# Nanobody variants against a Vibrio ribosomal subunit interface protein

The target was a ribosomal subunit interface protein from an unclassified Vibrio, possibly a single domain of it.

Target sequence: MKITSKNIEITPSMVELIEEKVAHINHYFPYVESSTCHIVYHASYGEFDVDLNVHVEQQSFFVKHSSISFHSAVIESFHALEHKLEKNKTKHSIKHQNHHVHTDTDTDTDTDTDTDTDTDTE

Starting nanobody (VHH), numbered sequentially along the chain: QVQLQESGGGLEQPGGSLRLSCATSGVIDDFLALGWYRQAPGKQRELVATFTNVGEADYADFVEGRFTISRDNAKNTVYLQMNGLRPEDTAVYYCHAPFLGPVTLRSVHYWGQGTQVTVSS

Predicted complex (target, then binder):
């Protein structure tokens, strides 16, 4: 998976976490051809955005989740991605059986702001 | 254990100046950002100024060029130079330092205890 960022440096531990989640995706969804992860830190409201973009055959899947916790933003984005890929896996199985299936593209641009999880030290 | 200590608040006249300081027990470059928030009575805490560890400063619109954030890495100190003070700038000013552990990936937001700025009307 290609990993890029804005306003935050990518560390070896971030790569390890993300590659662990990618390995899980590749185990259950072996048809993933390419994947990207873009991480943005927003200093003005203290949140991390984790954007995932995945290509499977002729389809693209995009998810975005935000949190004040880096780990939560990663986990929630990969959970959302897995959900979308699971839906496509069902259509992929039907395509193999029937020779011809209507191509269906799912686009989901959930922009979630996590305002309920605060780690505040006063 | 990181601690943030603000100083430099006080009473000033409209058009006056103050310089706030935030001393940190941590290394400035280890934080994701360092900055200032303020809270006036009955209002929510709001961003004033911040900069990331990549060196870009960001200011709230209400600053209108009057405030400048800066740092002195040798002293582990962040400053807010406040010029052209107005009565609406009256608030408690808090230092803020978000941290992400480079190995643990644990997110922690450090806050100071605040310093009072009062601009007479």
């Amino acid at each position: 998976m290609k990993i890029t960022s804005k306003n935050i440096e990518i560390t070896p531990s971030m790569v390890e976490l993300i590659e662990e989640k990618v390995a899980h995706i590749n185990h259950y969804f072996p048809y993933v051809e390419s994947s990207t992860c873009h991480i943005v830190y927003h200093a003005s409201y203290g949140e991390f955005d984790v954007d995932l973009n995945v290509h499977v055959e002729q389809q693209s899947f995009f998810v975005k989740h935000s949190s004040i916790s880096f780990h939560s933003a990663v986990i929630e984005s990969f959970h959302a991605l897995e959900h979308k890929l699971e839906k496509n896996k069902t259509k992929h199985s039907i395509k193999h059986q029937n020779h011809h299936v209507h191509t269906d593209t799912d686009t989901d641009t959930d922009t979630d702001t996590d305002t309920d999880t605060d780690t505040d030290t006063e | 254990q990181v601690q943030l200590q603000e100083s430099g608040g006080g009473l000033e006249q409209p058009g006056g100046s103050l310089r706030l300081s935030c001393a940190t027990s941590g290394v400035i470059d280890d934080f994701l950002a360092l900055g200032w928030y303020r809270q006036a009575p009955g209002k929510q805490r709001e961003l004033v100024a911040t900069f990331t560890n990549v060196g870009e400063a960001d200011y709230a619109d209400f600053v209108e060029g009057r405030f400048t954030i800066s740092r002195d890495n040798a002293k582990n100190t962040v400053y807010l130079q406040m010029n052209g003070l107005r009565p609406e700038d009256t608030a408690v000013y808090y230092c803020h330092a978000p941290f992400l552990g480079p190995v643990t990936l644990r997110s922690v937001h450090y806050w100071g205890q605040g310093t009072q700025v009062t601009v007479s009307s």

All structures and binding outcomes described here were computed, and none was measured in an experiment.

## F99A

The first variant replaced Phe99, in the nanobody's CDR3 loop, with alanine. The phenylalanine had no lasting contact with the target.

The modelled interaction became far weaker, and the variant had no reliable bound position. Contacts with the target did not explain this. The ring may have supported the shape of CDR3, helping to position its neighbors Pro98 and Leu100, which did touch the target.

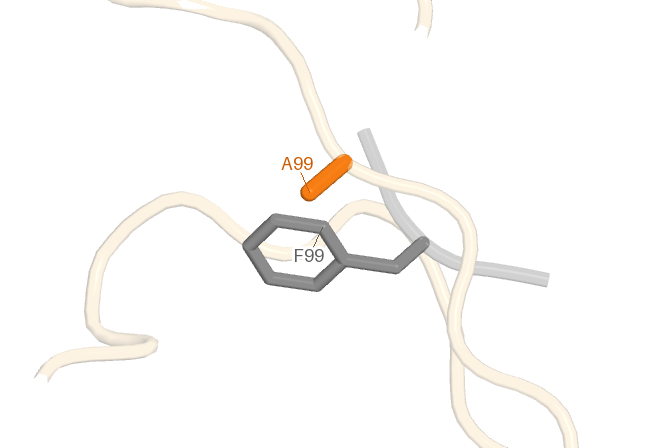
F99A in close-up, with the old side chain gray and the new one orange; target residues, blue in these views, are too distant to appear here. The close-ups each come from a single predicted structure, whose polar contacts are dashed; the description keeps to bonds found in a majority of the models.

## T52V/S107N

The nanobody's Thr52, in CDR2, became valine, and its Ser107, in CDR3, became asparagine. The threonine had only grazed the target's Asn7 and Ala43, while the serine had hydrogen-bonded to the backbone of the target's Phe70.

This pair came out far behind in the prediction, with no dependable binding pose. Each substitution removed a hydroxyl group, and asparagine may have been unable to reproduce the serine's hydrogen bond. Because they came together, the loss could not be assigned to either.

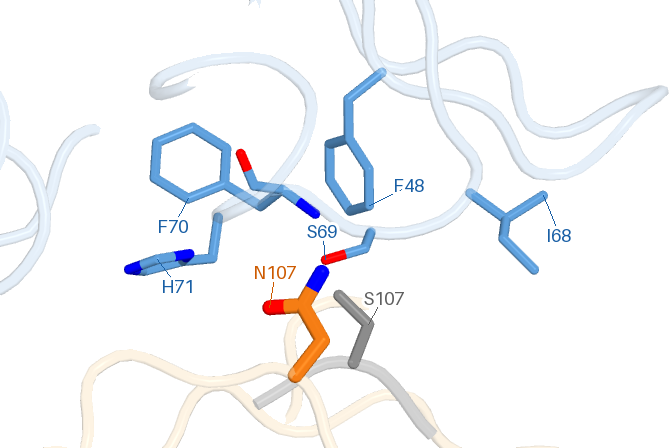
S107N beside the target's Phe48, Ile68, Ser69, Phe70 and His71.

## P102Y

Tyrosine replaced Pro102 in CDR3, where the nanobody's backbone had formed a hydrogen bond with Ser13 in a target helix.

Predicted binding fell sharply, and no convincing complex emerged. Proline's ring restricts the backbone, so it may have held the loop in a shape suited to this surface. Tyrosine would have loosened that restraint while adding considerable bulk.

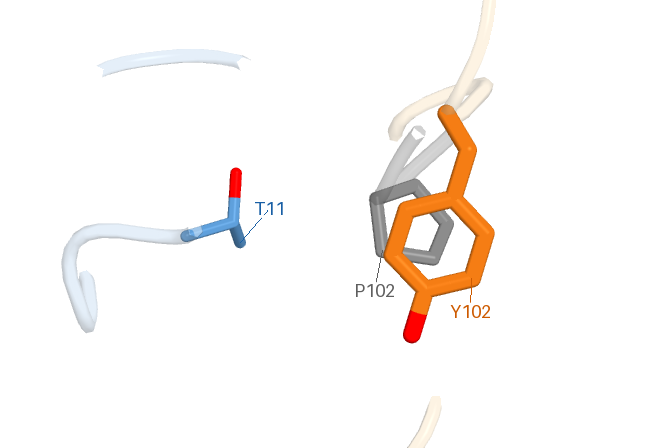
P102Y near the target's Thr11.

## P102L

The same proline, with its backbone bond to the target's Ser13, was next changed to leucine.

The modelled interaction was again much weaker, and the nanobody's placement was uncertain. Leucine is nonpolar and smaller than tyrosine, so the trouble was not specific to an aromatic ring. Both results fitted the idea that proline's compact, constrained shape mattered.

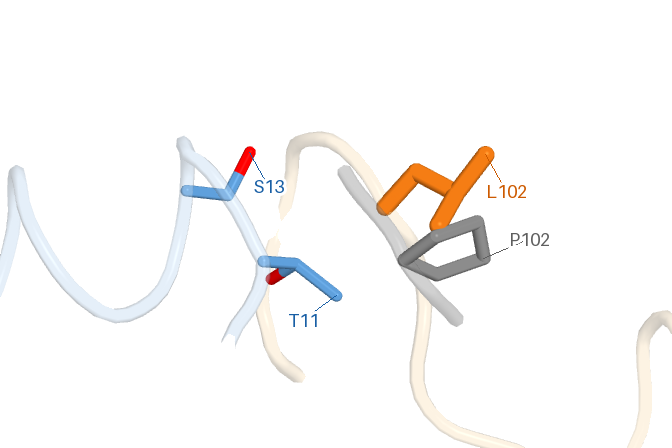
P102L with the target's Thr11 and Ser13.

## L100I

Leu100 in CDR3 became isoleucine. It had rested against a hydrophobic patch formed by the target's Met14, Phe48 and Phe70.

Despite the similar chemistry, the variant fell far behind in the prediction and lacked a trustworthy pose. Isoleucine has the same atoms as leucine but branches right next to the backbone. That shape may have crowded the loop or fitted the patch poorly.

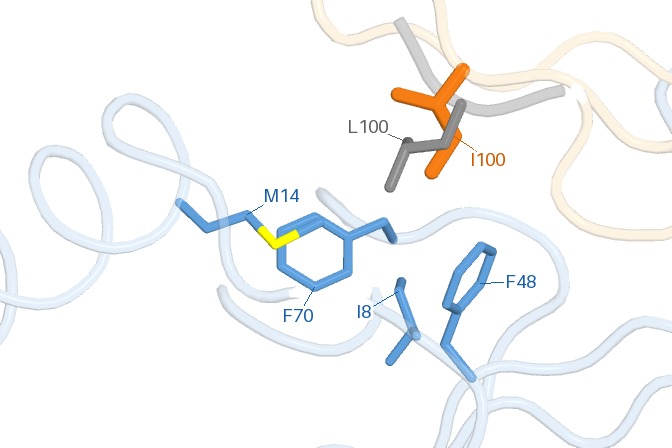
L100I overlaid on the parent's pose, among the target's Ile8, Met14, Phe48 and Phe70.

## S107Q

This variant put glutamine in place of the nanobody's Ser107, the residue hydrogen-bonded to the backbone of the target's Phe70.

The modelled interaction got stronger, and the variant became the parent sequence. Gln107 hydrogen-bonded to the target's Tyr41 and to the backbone of its Gly46 and Ile68, while also lying against its Phe48. The serine's original bond was gone, and the nanobody's Leu100 no longer packed against the target's Phe70.

Glutamine's amide can both donate and accept hydrogen bonds, and its length probably brought new partners within reach. The shorter asparagine might have missed them, although it had been tried only alongside T52V.

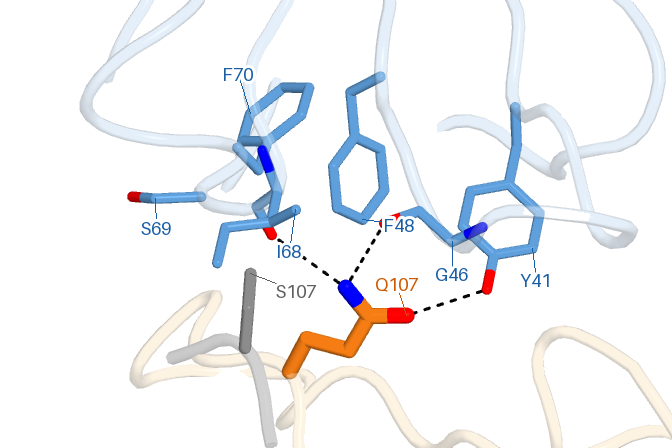
S107Q surrounded by the target's Tyr41, Gly46, Phe48, Ile68, Ser69 and Phe70.

## L100V/L105P

Two CDR3 leucines changed together, Leu100 to valine and Leu105 to proline. In the new parent, the former lay against the target's Phe48 and the latter against its Ser13, Met14 and Phe70.

The variant trailed far behind in the prediction, without a credible bound arrangement. Valine is shorter than leucine and shares isoleucine's early branch, while proline shortens the reach and constrains the backbone. Either could have spoiled the hydrophobic packing.

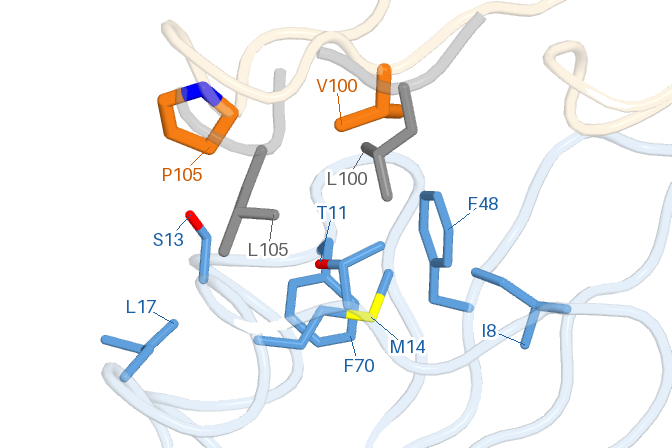
L100V/L105P overlaid on the parent's pose, with the target's Ile8, Thr11, Ser13, Met14, Leu17, Phe48 and Phe70.

## E56T

Glu56, a CDR2 residue with no persistent target contact, was changed to threonine.

The prediction stayed about level, and the parent sequence was kept. Threonine did not engage the target either, which suggested that the negative charge here contributed little.

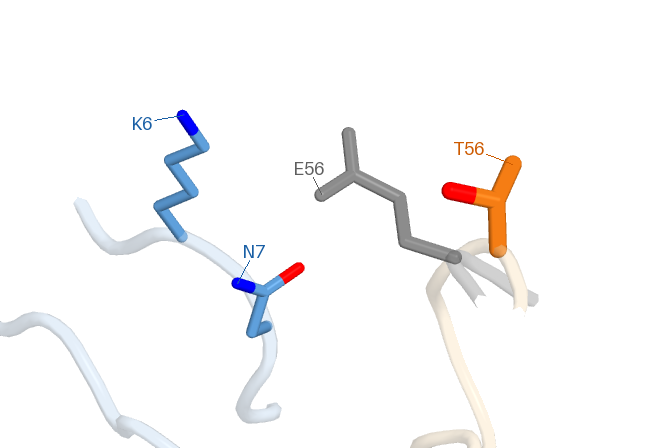
E56T with the target's Lys6 and Asn7.

## L100F

Phenylalanine replaced the nanobody's Leu100, which in the parent packed against the target's Phe48.

The modelled interaction weakened greatly, and no reliable pose was found. An aromatic ring was chemically plausible beside the target's own phenylalanines, but this version of the nanobody may not have accommodated its bulk. There were no dependable contacts to confirm that explanation.

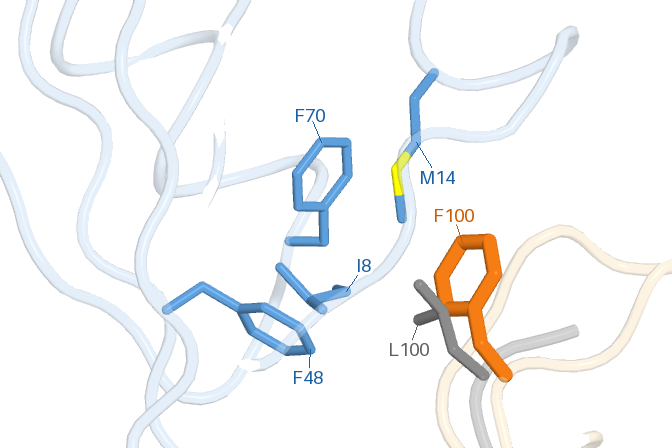
L100F overlaid on the parent's pose, near the target's Ile8, Met14, Phe48 and Phe70.

## N53S/L100F

Here L100F was combined with a change from Asn53 to serine in CDR2. The asparagine had brushed the target's Glu9, and the leucine had rested on the target's Phe48.

The combination came out ahead in the prediction and became the parent sequence, retaining Gln107. Phe100 spread across the target's Ile8, Met14, Phe48 and Phe70, while Ser53 only skimmed the target's Asn7. Elsewhere, the nanobody's Pro102 gained a backbone hydrogen bond to the target's Thr11, and its Val54 lost its packing against the target's Asn7.

Since L100F alone had done so poorly, the ring's value depended on its context. The smaller serine may have let the nanobody settle so that phenylalanine could cover the patch, though serine's own light contact did not explain the difference. N53S was never tried alone, so the gain belonged to the pair.

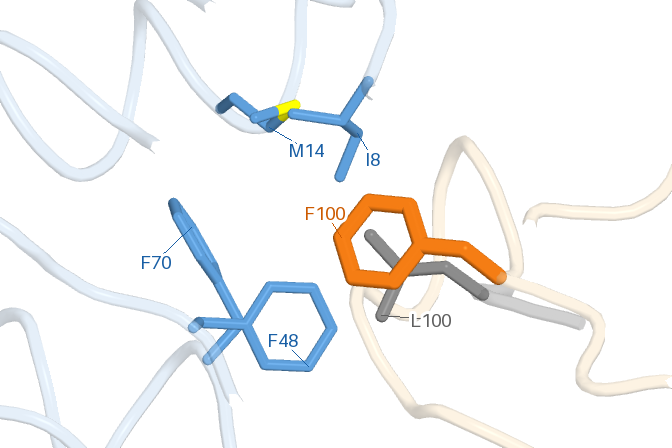
The L100F substitution of this pair, with the target's Ile8, Met14, Phe48 and Phe70.

## S53K/P102Y

The nanobody's Ser53 became lysine and its Pro102 became tyrosine. The serine had lightly touched the target's Asn7, and the proline had both packed against the target's Thr11 and bonded to it through the backbone.

Predicted binding was much weaker. Lys53 lay against the target's Asn7 and Glu9, while Tyr102 still packed against the target's Thr11 but made its backbone hydrogen bond to Ser13 instead. The earlier P102Y result made tyrosine a likely contributor, although a long side chain at position 53 could also have disturbed the fit.

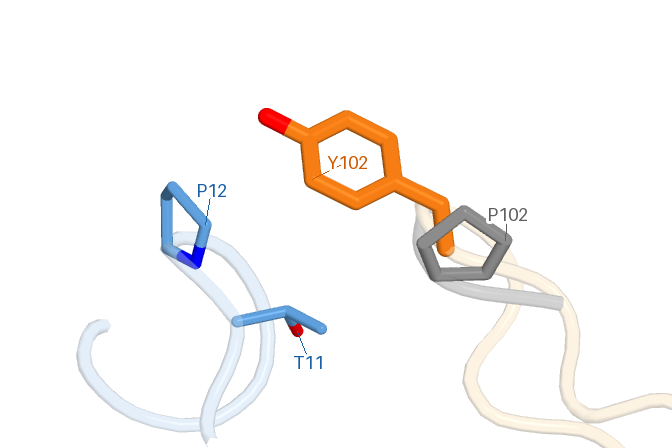
P102Y beside the target's Thr11 and Pro12.

## L32Y/D58E

Leu32 in CDR1 became tyrosine, and Asp58 in CDR2 became glutamate. The leucine had nestled against the target's Ile8, Tyr41 and Phe48, whereas the aspartate had made only marginal contact with the target's Ser44.

The pair finished far behind in the prediction, with no well-defined pose. Tyrosine may have been too large or too polar for a patch that Phe100 also occupied. The longer acid at position 58 seemed a milder change, but the two effects were not separated.

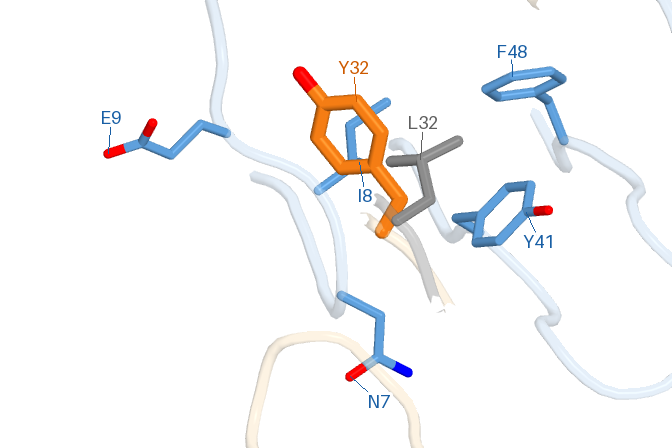
L32Y overlaid on the parent's pose, with the target's Asn7, Ile8, Glu9, Tyr41 and Phe48.

## P102E

Glutamate replaced the nanobody's Pro102, which packed against the target's Thr11 and held a backbone hydrogen bond to it.

The modelled interaction got weaker. Glu102 lost both contacts and formed a backbone bond to the target's Ser13. The nanobody's Thr52 and Val54 picked up packing against the target's Tyr41 and Asn7, respectively, but this did not compensate. A flexible, charged side chain was probably a poor stand-in for the compact ring.

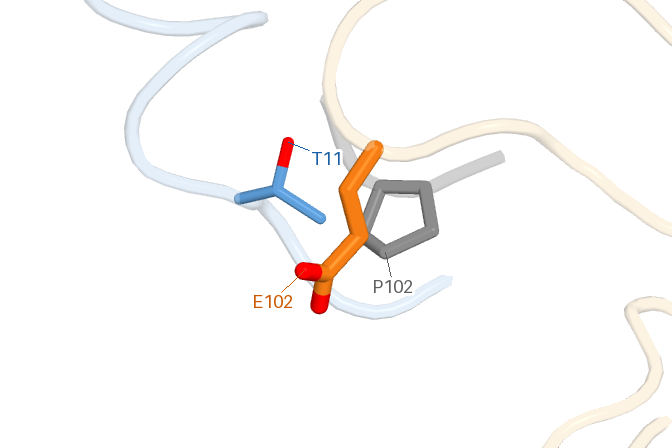
P102E next to the target's Thr11.

## F31L/P102G

Phe31 in CDR1, which had no regular target contact, became leucine. Pro102, the nanobody residue resting on and bonded to the target's Thr11, became glycine.

This variant came out behind in the prediction. Leu31 stayed clear of the target, and the nanobody's Val54 regained its packing against the target's Asn7. Gly102 made backbone hydrogen bonds to the target's Thr11 and Ser13, but the proline's packing was gone. Keeping the bond to Thr11 was therefore not enough, perhaps because the ring's surface and stiffness also mattered. F31L could have contributed too.

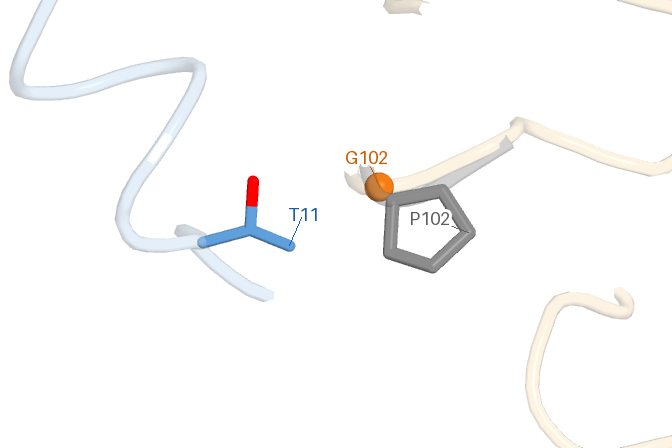
P102G by the target's Thr11.

## V103F/L105I

In CDR3, Val103 became phenylalanine and Leu105 became isoleucine. The valine had just reached the target's Ser13, while the leucine had lain across the target's Ser13, Met14, Leu17 and Phe70.

The modelled interaction weakened drastically, leaving no convincing pose. Isoleucine's branching may have fitted these helical residues poorly, or the new ring may have displaced the loop. The variant could not distinguish between these possibilities.

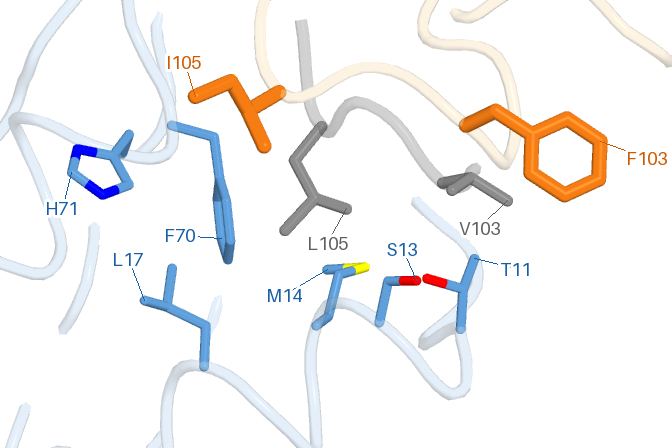
V103F/L105I overlaid on the parent's pose, with the target's Thr11, Ser13, Met14, Leu17, Phe70 and His71.

## V108L

Leucine replaced Val108, a CDR3 residue that made no consistent contact with the target.

The prediction was essentially unchanged, so the parent sequence stayed. Leu108 also remained off the interface, where a slightly larger nonpolar side chain apparently made little difference.

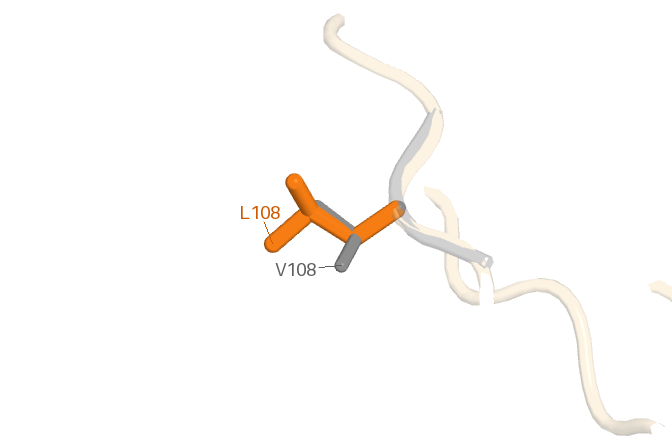
V108L, with no target residue near enough to be drawn.

## The resulting design

The best design overall carried N53S/L100F/S107Q. It came out far ahead of the starting nanobody in the prediction, although confidence in its modelled interface was only moderate.

Final sequence: QVQLQESGGGLEQPGGSLRLSCATSGVIDDFLALGWYRQAPGKQRELVATFTSVGEADYADFVEGRFTISRDNAKNTVYLQMNGLRPEDTAVYYCHAPFFGPVTLRQVHYWGQGTQVTVSS

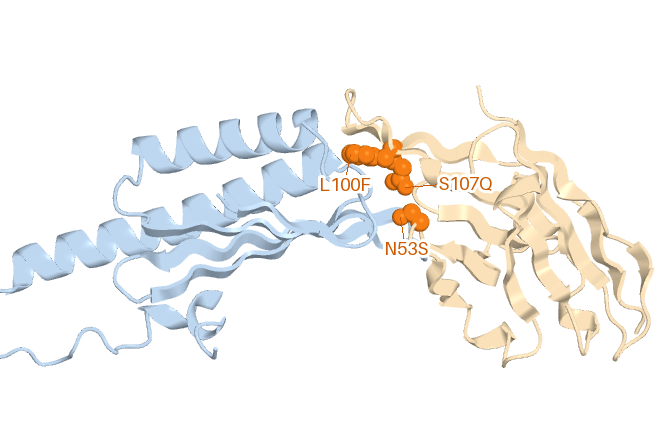
The whole final complex, with the target pale blue, the nanobody pale orange and the side chains that differ from the start shown as orange spheres.

## What the predictions favored

The predictions favored well-fitted nonpolar side chains over the target's hydrophobic surface. The nanobody's Leu32 covered the target's Ile8, Tyr41 and Phe48, its Phe100 covered Ile8, Met14, Phe48 and Phe70, and its Leu105 covered Ser13, Met14, Leu17 and Phe70. Phenylalanine at position 100 was favored only together with the small Ser53.

Around that core, they favored glutamine at nanobody position 107, long and polar enough to reach the target's Tyr41 and nearby backbone, and proline at 102, against the target's Thr11. The nanobody's Leu47, Thr50 and Thr52 added contacts with the target's Ser44, Ala43 and Asn7, respectively.

The predictions argued against replacing Pro102, putting a residue that branches next to the backbone at position 100, or trimming Phe99 to alanine, even though it made no steady target contact. Changes to Leu32 and Leu105 also fared badly, but were tried only in pairs. Nanobody positions 56 and 108 tolerated the substitutions tried, with no predicted gain.